# Recognition of a Streptomyces histidine phosphatase family protein by a helical minibinder

A tryptophan stands out in this binding site: a broad aromatic surface with alanines, leucines and charged residues around it. It belongs to a histidine phosphatase family protein from Streptomyces, of which the sequence below may be one domain. The binder is a 64-residue minibinder. Every structure and every outcome described here was computed by a model; no assay measured any of them.

Target sequence: MTHRVLLLAPALSASHREARFDDGSGLDPAGVRAAREAASGVPGAEQVWCSPSARCRETARVLGLDAVEVAAWGGLDVGRWRGETLADVGAREPEAVAAWLADPGAAPHGGESVRALCDRVERWLRECADLSGRTVAVVEPEVVRAVVVRVLGAPEGAFWRVDVAPLAGVEISGRGGRWNLRVG
Starting binder sequence: MSLSEEARRLLMTAILYRAVGNGPYDEDYRETAKRFREALDELKKEDPELYEKYDKIAKEYLFL

Backbone model:
């Protein structure tokens, strides 16, 4: 039995439009419109899941999905950078930003490292590999990055090479504890 | 602020816009990237080794 998962990134949020680390704000009006336009393209699914954030919950709702929250898909905990503008963090803490980019185990903000995020996403993938049918999951962009890295067995630095646009989709398929990335 | 400090801060800010923010579609990103390129061009004259380091990082994360 094969488990097919369509991972969807959230629509544009107010914090994302304002160039801030996520602060729990929901979608902005442009994000809502884009999600409405995307809704007809979302396939039917036996399971519908989402990350617990406002942007992911609201995206699922606007897409017409009745999603169950999955705590393991919480966004990367960025500690003291939460809600800060990207400009302020880059200007104030350039050495910390450089360490964060270069070392997947670093958590200069006091929160969660990229490696820790990848580990909890991989554990979840192993736990749900024996399900079957189709899942649609609205998840944080950094969760999409982590899934791609761990499904491919890539070095963790590849996290920064996975670009995830609002409402972008990635499909994976799993059987017997193994996942494949599907292109196309 | 020294040229090297300015270049470093602009680089890291541009990378955050690219990696976490809205990237090329953000006017603040485009302005930051422009200022970084100007600082990088001047840095090449003053500290070629640091220029090479920041240029490599920029190519990897910003596609400049």
């Amino acid at each position: 039995m094969t488990h097919r998962v369509l991972l969807l990134a959230p629509a544009l949020s107010a914090s994302h439009r304002e160039a801030r680390f996520d602060d729990g704000s929901g979608l902005d009006p442009a994000g809502v419109r884009a999600a409405r336009e995307a809704a007809s393209g979302v396939p039917g699914a036996e399971q519908v899941w989402c990350s617990p954030s406002a942007r992911c919950r609201e995206t699922a709702r606007v897409l017409g999905l009745d999603a169950v929250e999955v705590a393991a898909w919480g966004g990367l905990d960025v500690g003291r950078w939460r809600g800060e503008t990207l400009a302020d963090v880059g200007a104030r803490e350039p050495e910390a930003v450089a360490a964060w980019l270069a070392d997947p185990g670093a958590a200069p903000h006091g929160g969660e490292s990229v490696r820790a995020l990848c580990d909890r996403v991989e554990r979840w993938l192993r736990e749900c590999a024996d399900l079957s049918g189709r899942t649609v999951a609205v998840v944080e962009p950094e969760v999409v990055r982590a899934v791609v890295v761990r499904v491919l067995g890539a070095p963790e630095g590849a996290f920064w090479r996975v670009d995830v646009a609002p409402l972008a989709g990635v499909e994976i398929s799993g059987r017997g504890g193994r996942w494949n990335l599907r292109v196309g | 602020m020294s040229l090297s400090e300015e270049a470093r801060r602009l680089l890291m800010t541009a990378i955050l816009y690219r990696a976490v923010g809205n990237g090329p579609y953000d006017e603040d990103y485009r302005e930051t990237a422009k200022r970084f390129r100007e600082a990088l061009d001047e840095l090449k004259k003053e500290d070629p080794e640091l220029y090479e380091k920041y240029d490599k990082i920029a190519k990897e994360y910003l596609f400049l």

The tryptophan is target Trp160. In the starting model, binder Ala19 and Tyr61 packed against it. Most other contacts came from the binder's first helix, which met a greasy stretch of the target (Leu86, Val89, Val97, Trp100) between two acidic residues, Glu95 and Asp163. Each variant below was compared with the parent sequence, the leading design at that point.

1. The variant p.Arg9Trp/p.Leu16Lys changed two residues of the first helix. Arg9 had hydrogen-bonded through its side chain to the backbone of target Ala91, and Leu16 had packed among target Leu86, Val89, Val97 and Trp100. The variant came out far behind in the prediction, and the parent sequence stood. The model gave no reliable placement for either new residue. A charged lysine probably suits greasy surroundings poorly, but the tryptophan's share is unknown.

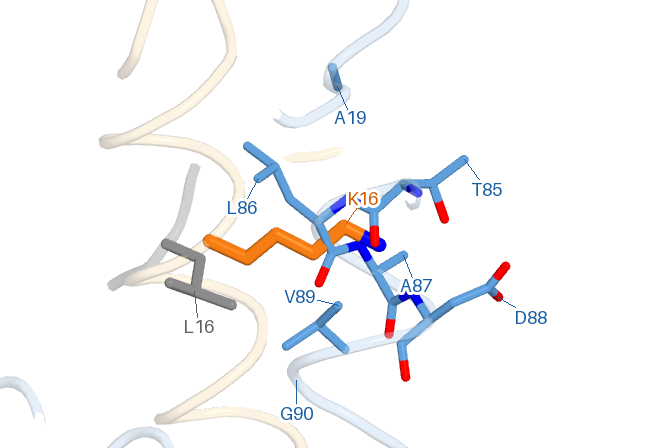
Close-up of p.Leu16Lys laid onto the earlier design's pose, with the old side chain gray, the new one orange and target residues, including Leu86 and Val89, blue. These views use one predicted model apiece and draw its polar contacts as dashes; the discussion ignores those that don't recur across predictions.

2. In p.Thr13Ile/p.Glu60Arg, the first-helix Thr13 had touched target Ala87, while Glu60, in the third helix, had no steady contact. The pair came out ahead in the prediction and became the parent sequence. Ile13 now reached target Ala87, Gly90 and Ala91, and Arg60 only grazed target Arg161. The larger, greasier isoleucine plausibly helped, though the two substitutions were not separated.

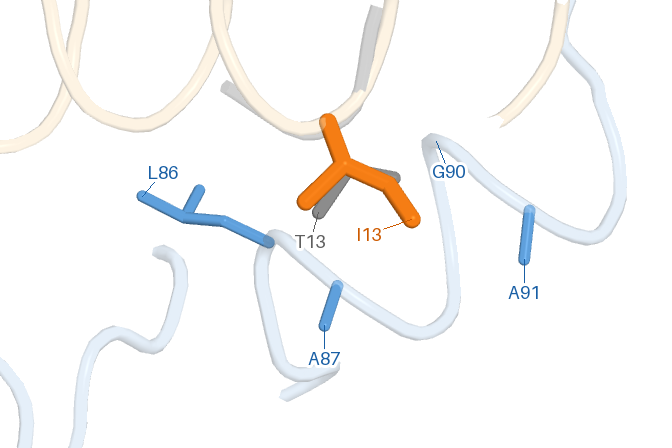
Close-up of p.Thr13Ile near target Leu86, Ala87, Gly90 and Ala91.

3. The next variant was p.Met12Leu/p.Tyr25Trp. Met12, in the first helix, had packed on target Gly90, Pro94, Val97 and Ala98; Tyr25, in the loop after it, had touched target His16, Ala19 and Leu86. In the prediction this fell far behind, so the parent sequence was kept. Leu12 held only target Pro94 and Ala98, and Trp25 moved to target Ala165. Binder Tyr61 also lost its contacts with target Leu101. The bulk of tryptophan may have been one cause, but the pair leaves this open.

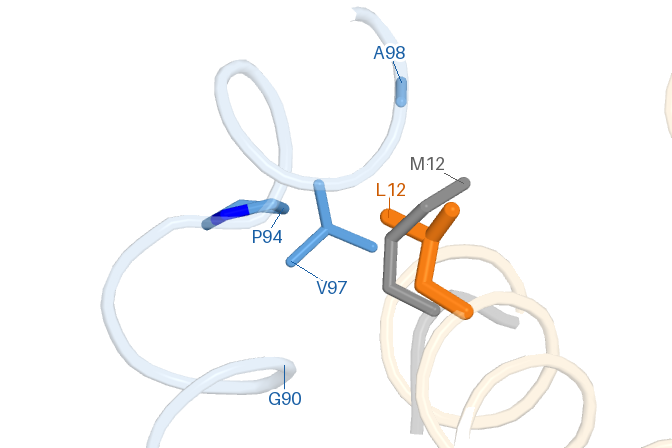
Close-up of p.Met12Leu near target Gly90, Pro94, Val97 and Ala98.

4. Position 25 changed again in p.Tyr25His/p.Leu64Met. Tyr25 had the contacts just described, and Leu64, at the chain end, had no steady one. This variant came out ahead in the prediction and became the parent sequence. The His25 side chain hydrogen-bonded to the backbone of target His16, Arg17 and Ala19, and packed on Ala19; Met64 still touched nothing steadily. A compact polar ring may suit this exposed backbone, although the pair was not split.

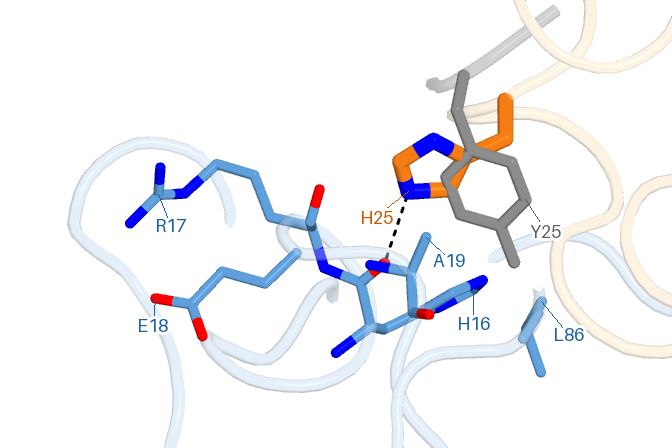
Close-up of p.Tyr25His near target His16, Arg17, Ala19 and Leu86.

5. The variant p.Met12Gln/p.His25Tyr replaced Met12, still packed on target Gly90, Pro94, Val97 and Ala98, and restored tyrosine in place of His25 with its backbone hydrogen bonds. It was predicted far behind, leaving the parent sequence unchanged. Neither new residue could be placed reliably. Polar glutamine is a plausible misfit among greasy neighbors, but its effect was not isolated.

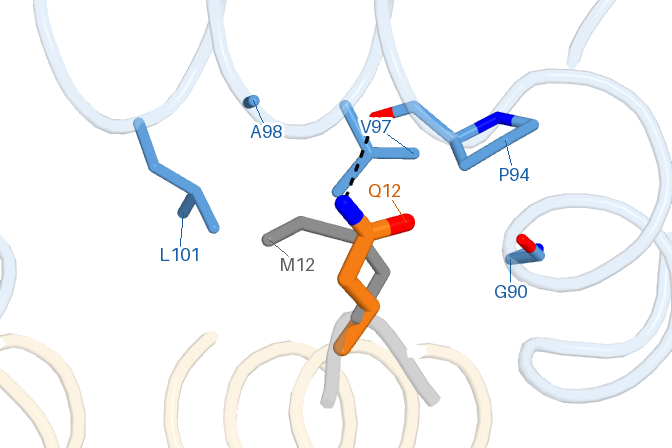
Close-up of p.Met12Gln near target Gly90, Pro94, Val97, Ala98 and Leu101.

6. With p.Ile15Val/p.Tyr61Leu, the first and third helices changed together. Ile15 had packed on target Leu101. The Tyr61 side chain had hydrogen-bonded to the backbone of Leu101 and packed on both Leu101 and Trp160. The prediction put this variant far behind, and the parent sequence remained. Val15 kept its contact, whereas Leu61 made no steady one. Leucine has neither the hydroxyl nor the aromatic ring of tyrosine, a likely reason for the lost contacts.

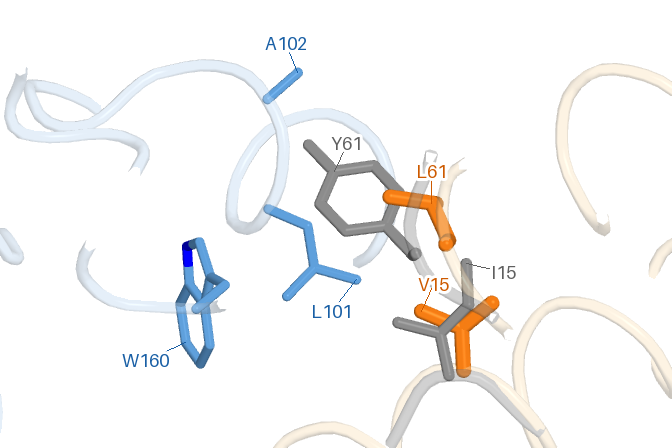
Close-up of p.Tyr61Leu/p.Ile15Val near target Leu101, Ala102 and Trp160.

7. The substitution p.Tyr61Leu was then made alone, removing the same tyrosine from target Leu101 and Trp160. Again the variant came out far behind in the prediction, and the parent sequence held. Leu61 found no steady contact, and binder Val20 lost its packing on target Phe21. Here the effect belongs to position 61 by itself, consistent with a need for tyrosine's hydroxyl, its ring or both.

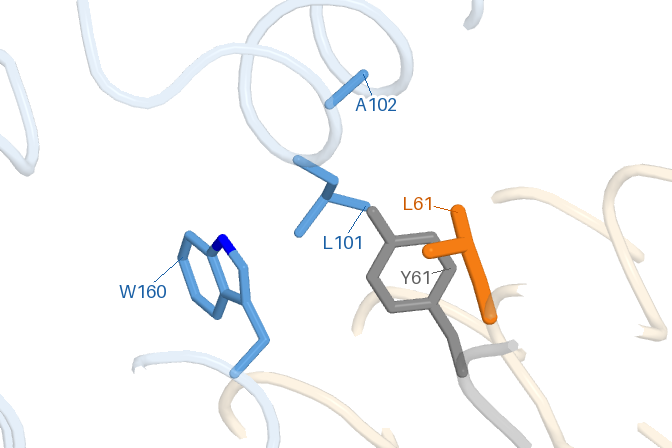
Close-up of p.Tyr61Leu alone near target Leu101, Ala102 and Trp160.

8. The variant p.Tyr61Ala cut the same side chain back to a methyl group. It too was far behind in the prediction, so the parent sequence was retained. Ala61 made no steady contact with the target. Alanine is probably too small to replace what tyrosine supplied.

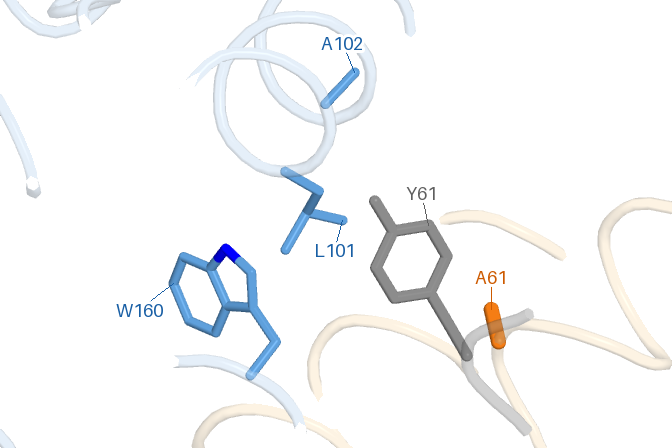
Close-up of p.Tyr61Ala near target Leu101, Ala102 and Trp160.

9. The single substitution p.Ala19Asn lay late in the first helix. Ala19 had hydrogen-bonded through its own backbone to target Arg145 and packed on target Trp160. The variant came out ahead in the prediction and became the parent sequence. Asn19 kept both contacts. Nearby, the binder Asn22 side chain gained a hydrogen bond to the backbone of target His16, while binder Leu16 lost target Trp100. The contacts at position 19 itself do not explain the gain.

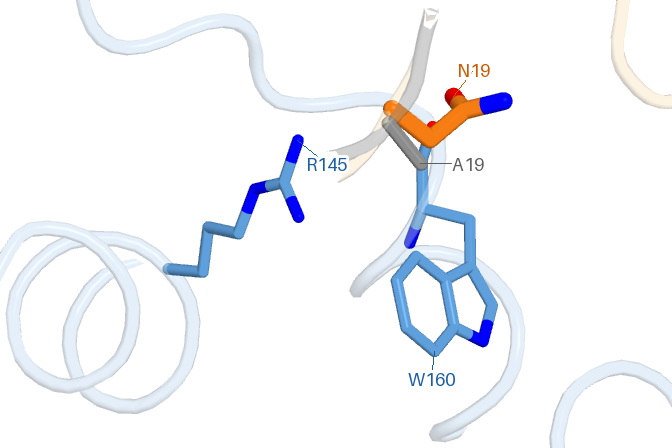
Close-up of p.Ala19Asn near target Arg145 and Trp160.

10. Next came p.Gly21Met, in the loop just past the first helix, where the backbone of Gly21 had hydrogen-bonded to target His16. This variant was predicted far behind, and the parent sequence stayed in place. The binder shifted on the target. Met21 packed on target Leu86, but its backbone hydrogen bond was gone, as was the one from Asn22 to the backbone of target His16. A long side chain where glycine has none probably crowded the loop.

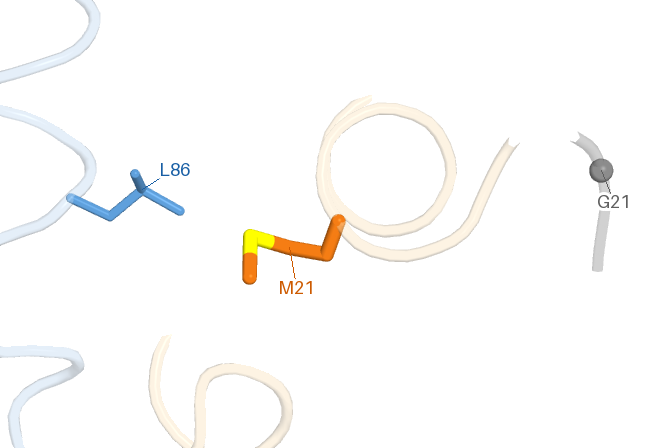
Close-up of p.Gly21Met near target Leu86, with the old binder laid onto the new pose.

11. The variant p.Arg9Gln/p.Gly21Met combined that methionine with a change at Arg9, whose side chain had hydrogen-bonded to the backbone of target Ala91. It finished far behind in the prediction, and the parent sequence was kept. Gln9 preserved the Ala91 contacts. Met21 packed on target His16, Ala19 and Leu86 but again lost the backbone hydrogen bond, and Asn22 lost its hydrogen bonds to His16. The bulk of methionine remains the likelier problem.

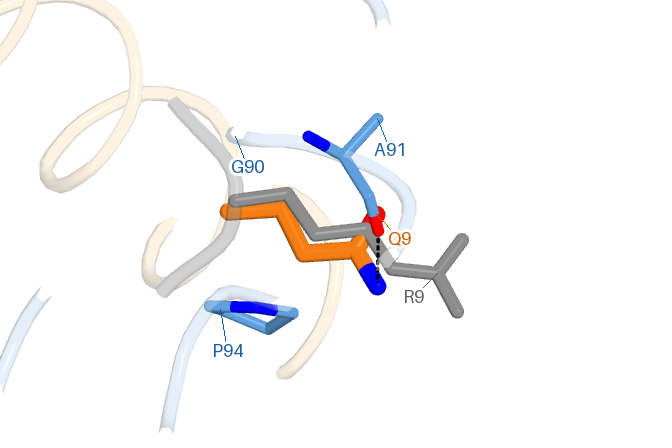
Close-up of p.Arg9Gln near target Gly90, Ala91 and Pro94.

12. In p.Arg18Gln/p.Asn19Ser, Arg18 had formed a salt bridge with target Asp163, and Asn19 had the contacts described above with target Arg145 and Trp160. The variant came out behind in the prediction, and the parent sequence remained. Gln18 hydrogen-bonded to Asp163, and Ser19 kept both older contacts, but Asn22 lost its hydrogen bond to the backbone of target His16. Neutral glutamine cannot replace a salt bridge, which may account for part of the deficit.

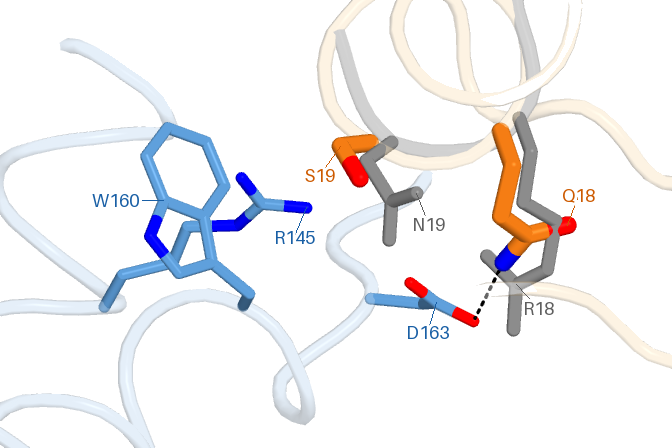
Close-up of p.Asn19Ser/p.Arg18Gln near target Arg145, Trp160 and Asp163.

13. The variant p.Ser2Thr/p.Arg9Gln joined Ser2, which had no steady contact, with Arg9, bound to the backbone of target Ala91. The prediction placed it about level with the parent sequence, which was retained. Thr2 stayed clear of the target, and Gln9 kept the hydrogen bond and packing at Ala91. Glutamine is also polar, so it can plausibly serve there without arginine's charge.

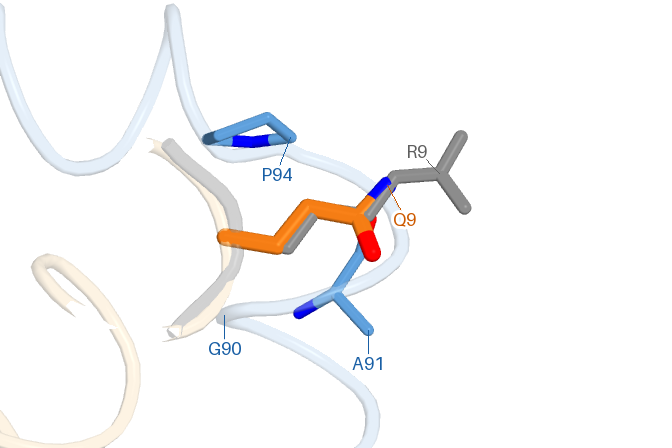
Close-up of p.Arg9Gln, from the variant with p.Ser2Thr, near target Gly90, Ala91 and Pro94.

14. With p.Ile15Ala/p.Asn22Val, Ile15 had packed on target Leu101, and the loop residue Asn22 had hydrogen-bonded to target His16, including its backbone. The variant was behind in the prediction, and the parent sequence stood. Ala15 made only marginal contact with Leu101; Val22 packed on target Asp163. Hydrogen bonds from Gly21 to His16 and from Tyr61 to Leu101 also disappeared. Valine's side chain cannot hydrogen-bond, a likely contributor, but the two effects are mixed.

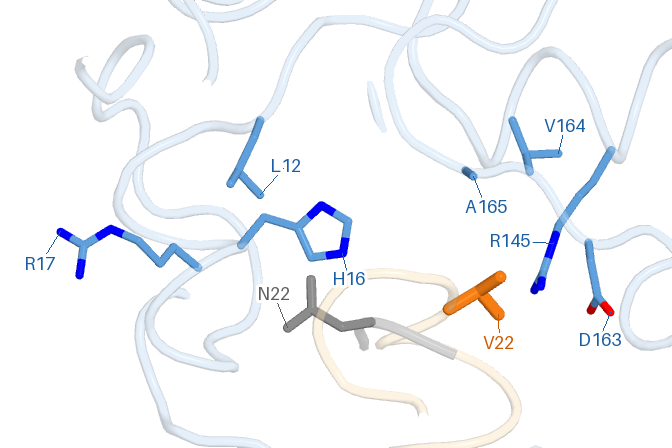
Close-up of p.Asn22Val near target His16, Arg17, Arg145 and Asp163.

15. The variant p.Leu16Ile/p.Asn19Trp altered Leu16, packed on target Leu86, Val89 and Val97, and Asn19, beside target Arg145 and Trp160. It was far behind in the prediction, so the parent sequence was unchanged. Neither new side chain had a dependable position. Tryptophan is much bulkier than asparagine and may not have fitted, though the pair cannot settle it.

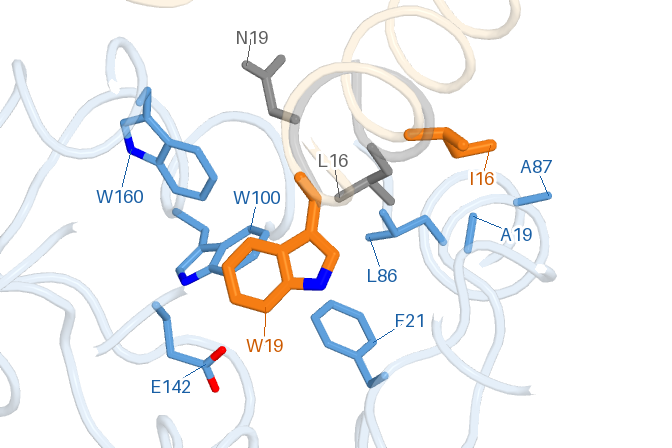
Close-up of p.Asn19Trp/p.Leu16Ile near target Leu86, Trp100 and Trp160.

16. In p.Leu16Ile/p.Arg18Tyr, the same Leu16 changed together with Arg18, the partner of target Asp163. This came out far behind in the prediction, and the parent sequence held its place. Ile16 kept target Leu86, Val89 and Val97, but Tyr18 made no steady contact. Tyrosine lacks the positive charge needed for the salt bridge, a probable part of the loss.

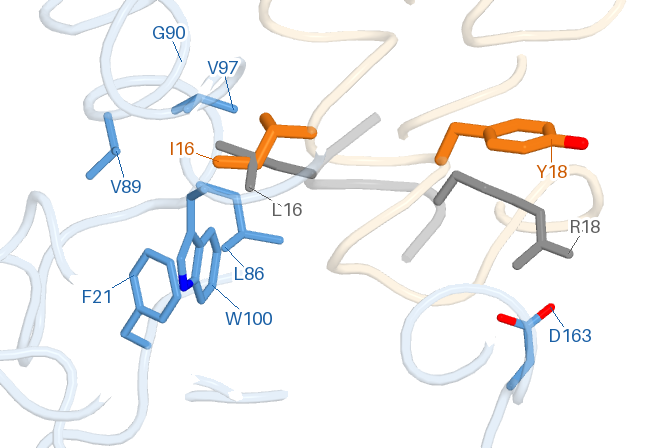
Close-up of p.Leu16Ile/p.Arg18Tyr near target Leu86, Val89, Val97 and Asp163.

17. The variant p.Arg9Gln/p.Phe63Asp paired Arg9, at target Ala91, with Phe63, near the chain end and without steady contact. It came out ahead in the prediction and became the parent sequence. Gln9 kept its hydrogen bond and packing at Ala91, and Asp63 remained off the target. The contacts do not explain the gain, and neither substitution can be credited alone.

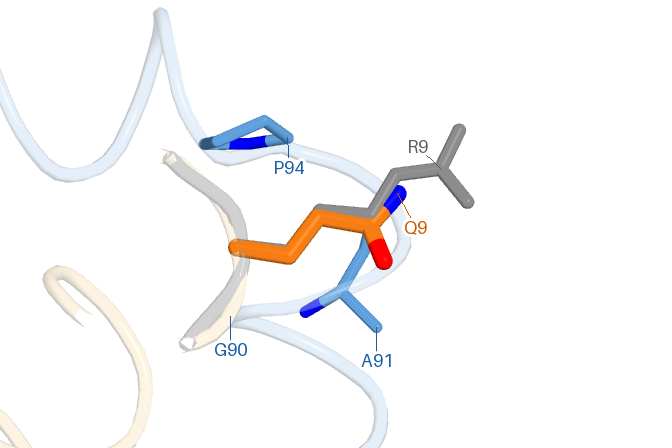
Close-up of p.Arg9Gln, from the variant with p.Phe63Asp, near target Gly90, Ala91 and Pro94.

18. The variant p.Met12Phe/p.Tyr17Trp enlarged the aromatic content of the first helix. Met12 had packed on target Gly90, Pro94, Val97 and Ala98, and Tyr17 on target Ala19 and Leu86. It finished behind in the prediction, and the parent sequence was kept. Phe12 held all its predecessor's contacts; Trp17 exchanged Ala19 for target Ala87. Gln9 and Asn22 lost hydrogen bonds to the target backbone, and Tyr61 lost Trp160. Added bulk may have disturbed these neighbors.

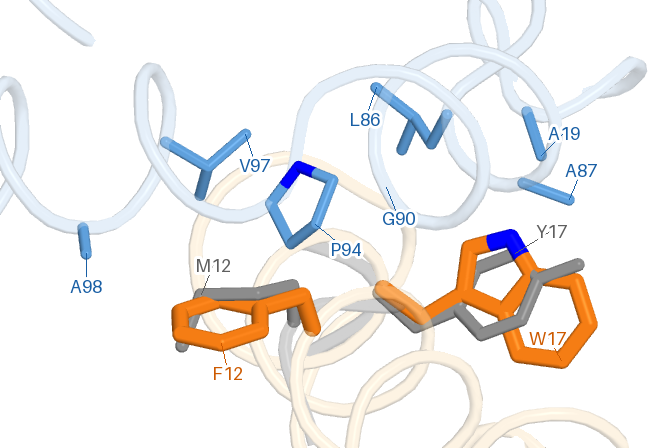
Close-up of p.Met12Phe/p.Tyr17Trp near target Ala19, Leu86, Ala87, Pro94 and Val97.

The best design overall was the parent sequence set by p.Arg9Gln/p.Phe63Asp, predicted far ahead of the starting binder.

Final binder sequence: MSLSEEARQLLMIAILYRNVGNGPHDEDYRETAKRFREALDELKKEDPELYEKYDKIAKRYLDM

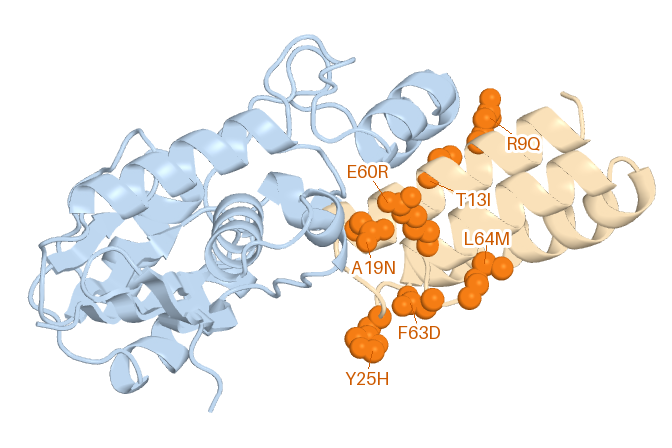
The whole final complex, with the target pale blue, the binder pale orange and the side chains that differ from the start shown as orange spheres.

**What this target wants from a binder**

The predictions favor a first helix with a greasy face and polar ends. Leucine at 16 and methionine at 12 served the surface around target Leu86, Val97 and Pro94; every replacement tried there fell behind, though always in company with another. Isoleucine at 13 and 15 fits the same pattern, with less certainty. Arginine at 18 is favored opposite target Asp163, and either arginine or glutamine can serve at 9, beside the Ala91 backbone.

The clearest requirement is tyrosine at 61, against target Leu101 and Trp160, since leucine and alanine each failed there alone in the prediction. Glycine at 21 is nearly as clear: methionine there fell far behind both alone and in a pair. Asparagine at 19 was favored over alanine by itself, for reasons the contacts do not show. Asparagine at 22 and histidine at 25 offer polar groups near target His16, but their support comes from paired changes, and the final model shows no steady contact for His25. What the predictions advise against is bulk in the loop at 21, loss of the tyrosine at 61 and, more tentatively, charge or polarity within the greasy face and tryptophan at 19 or 25.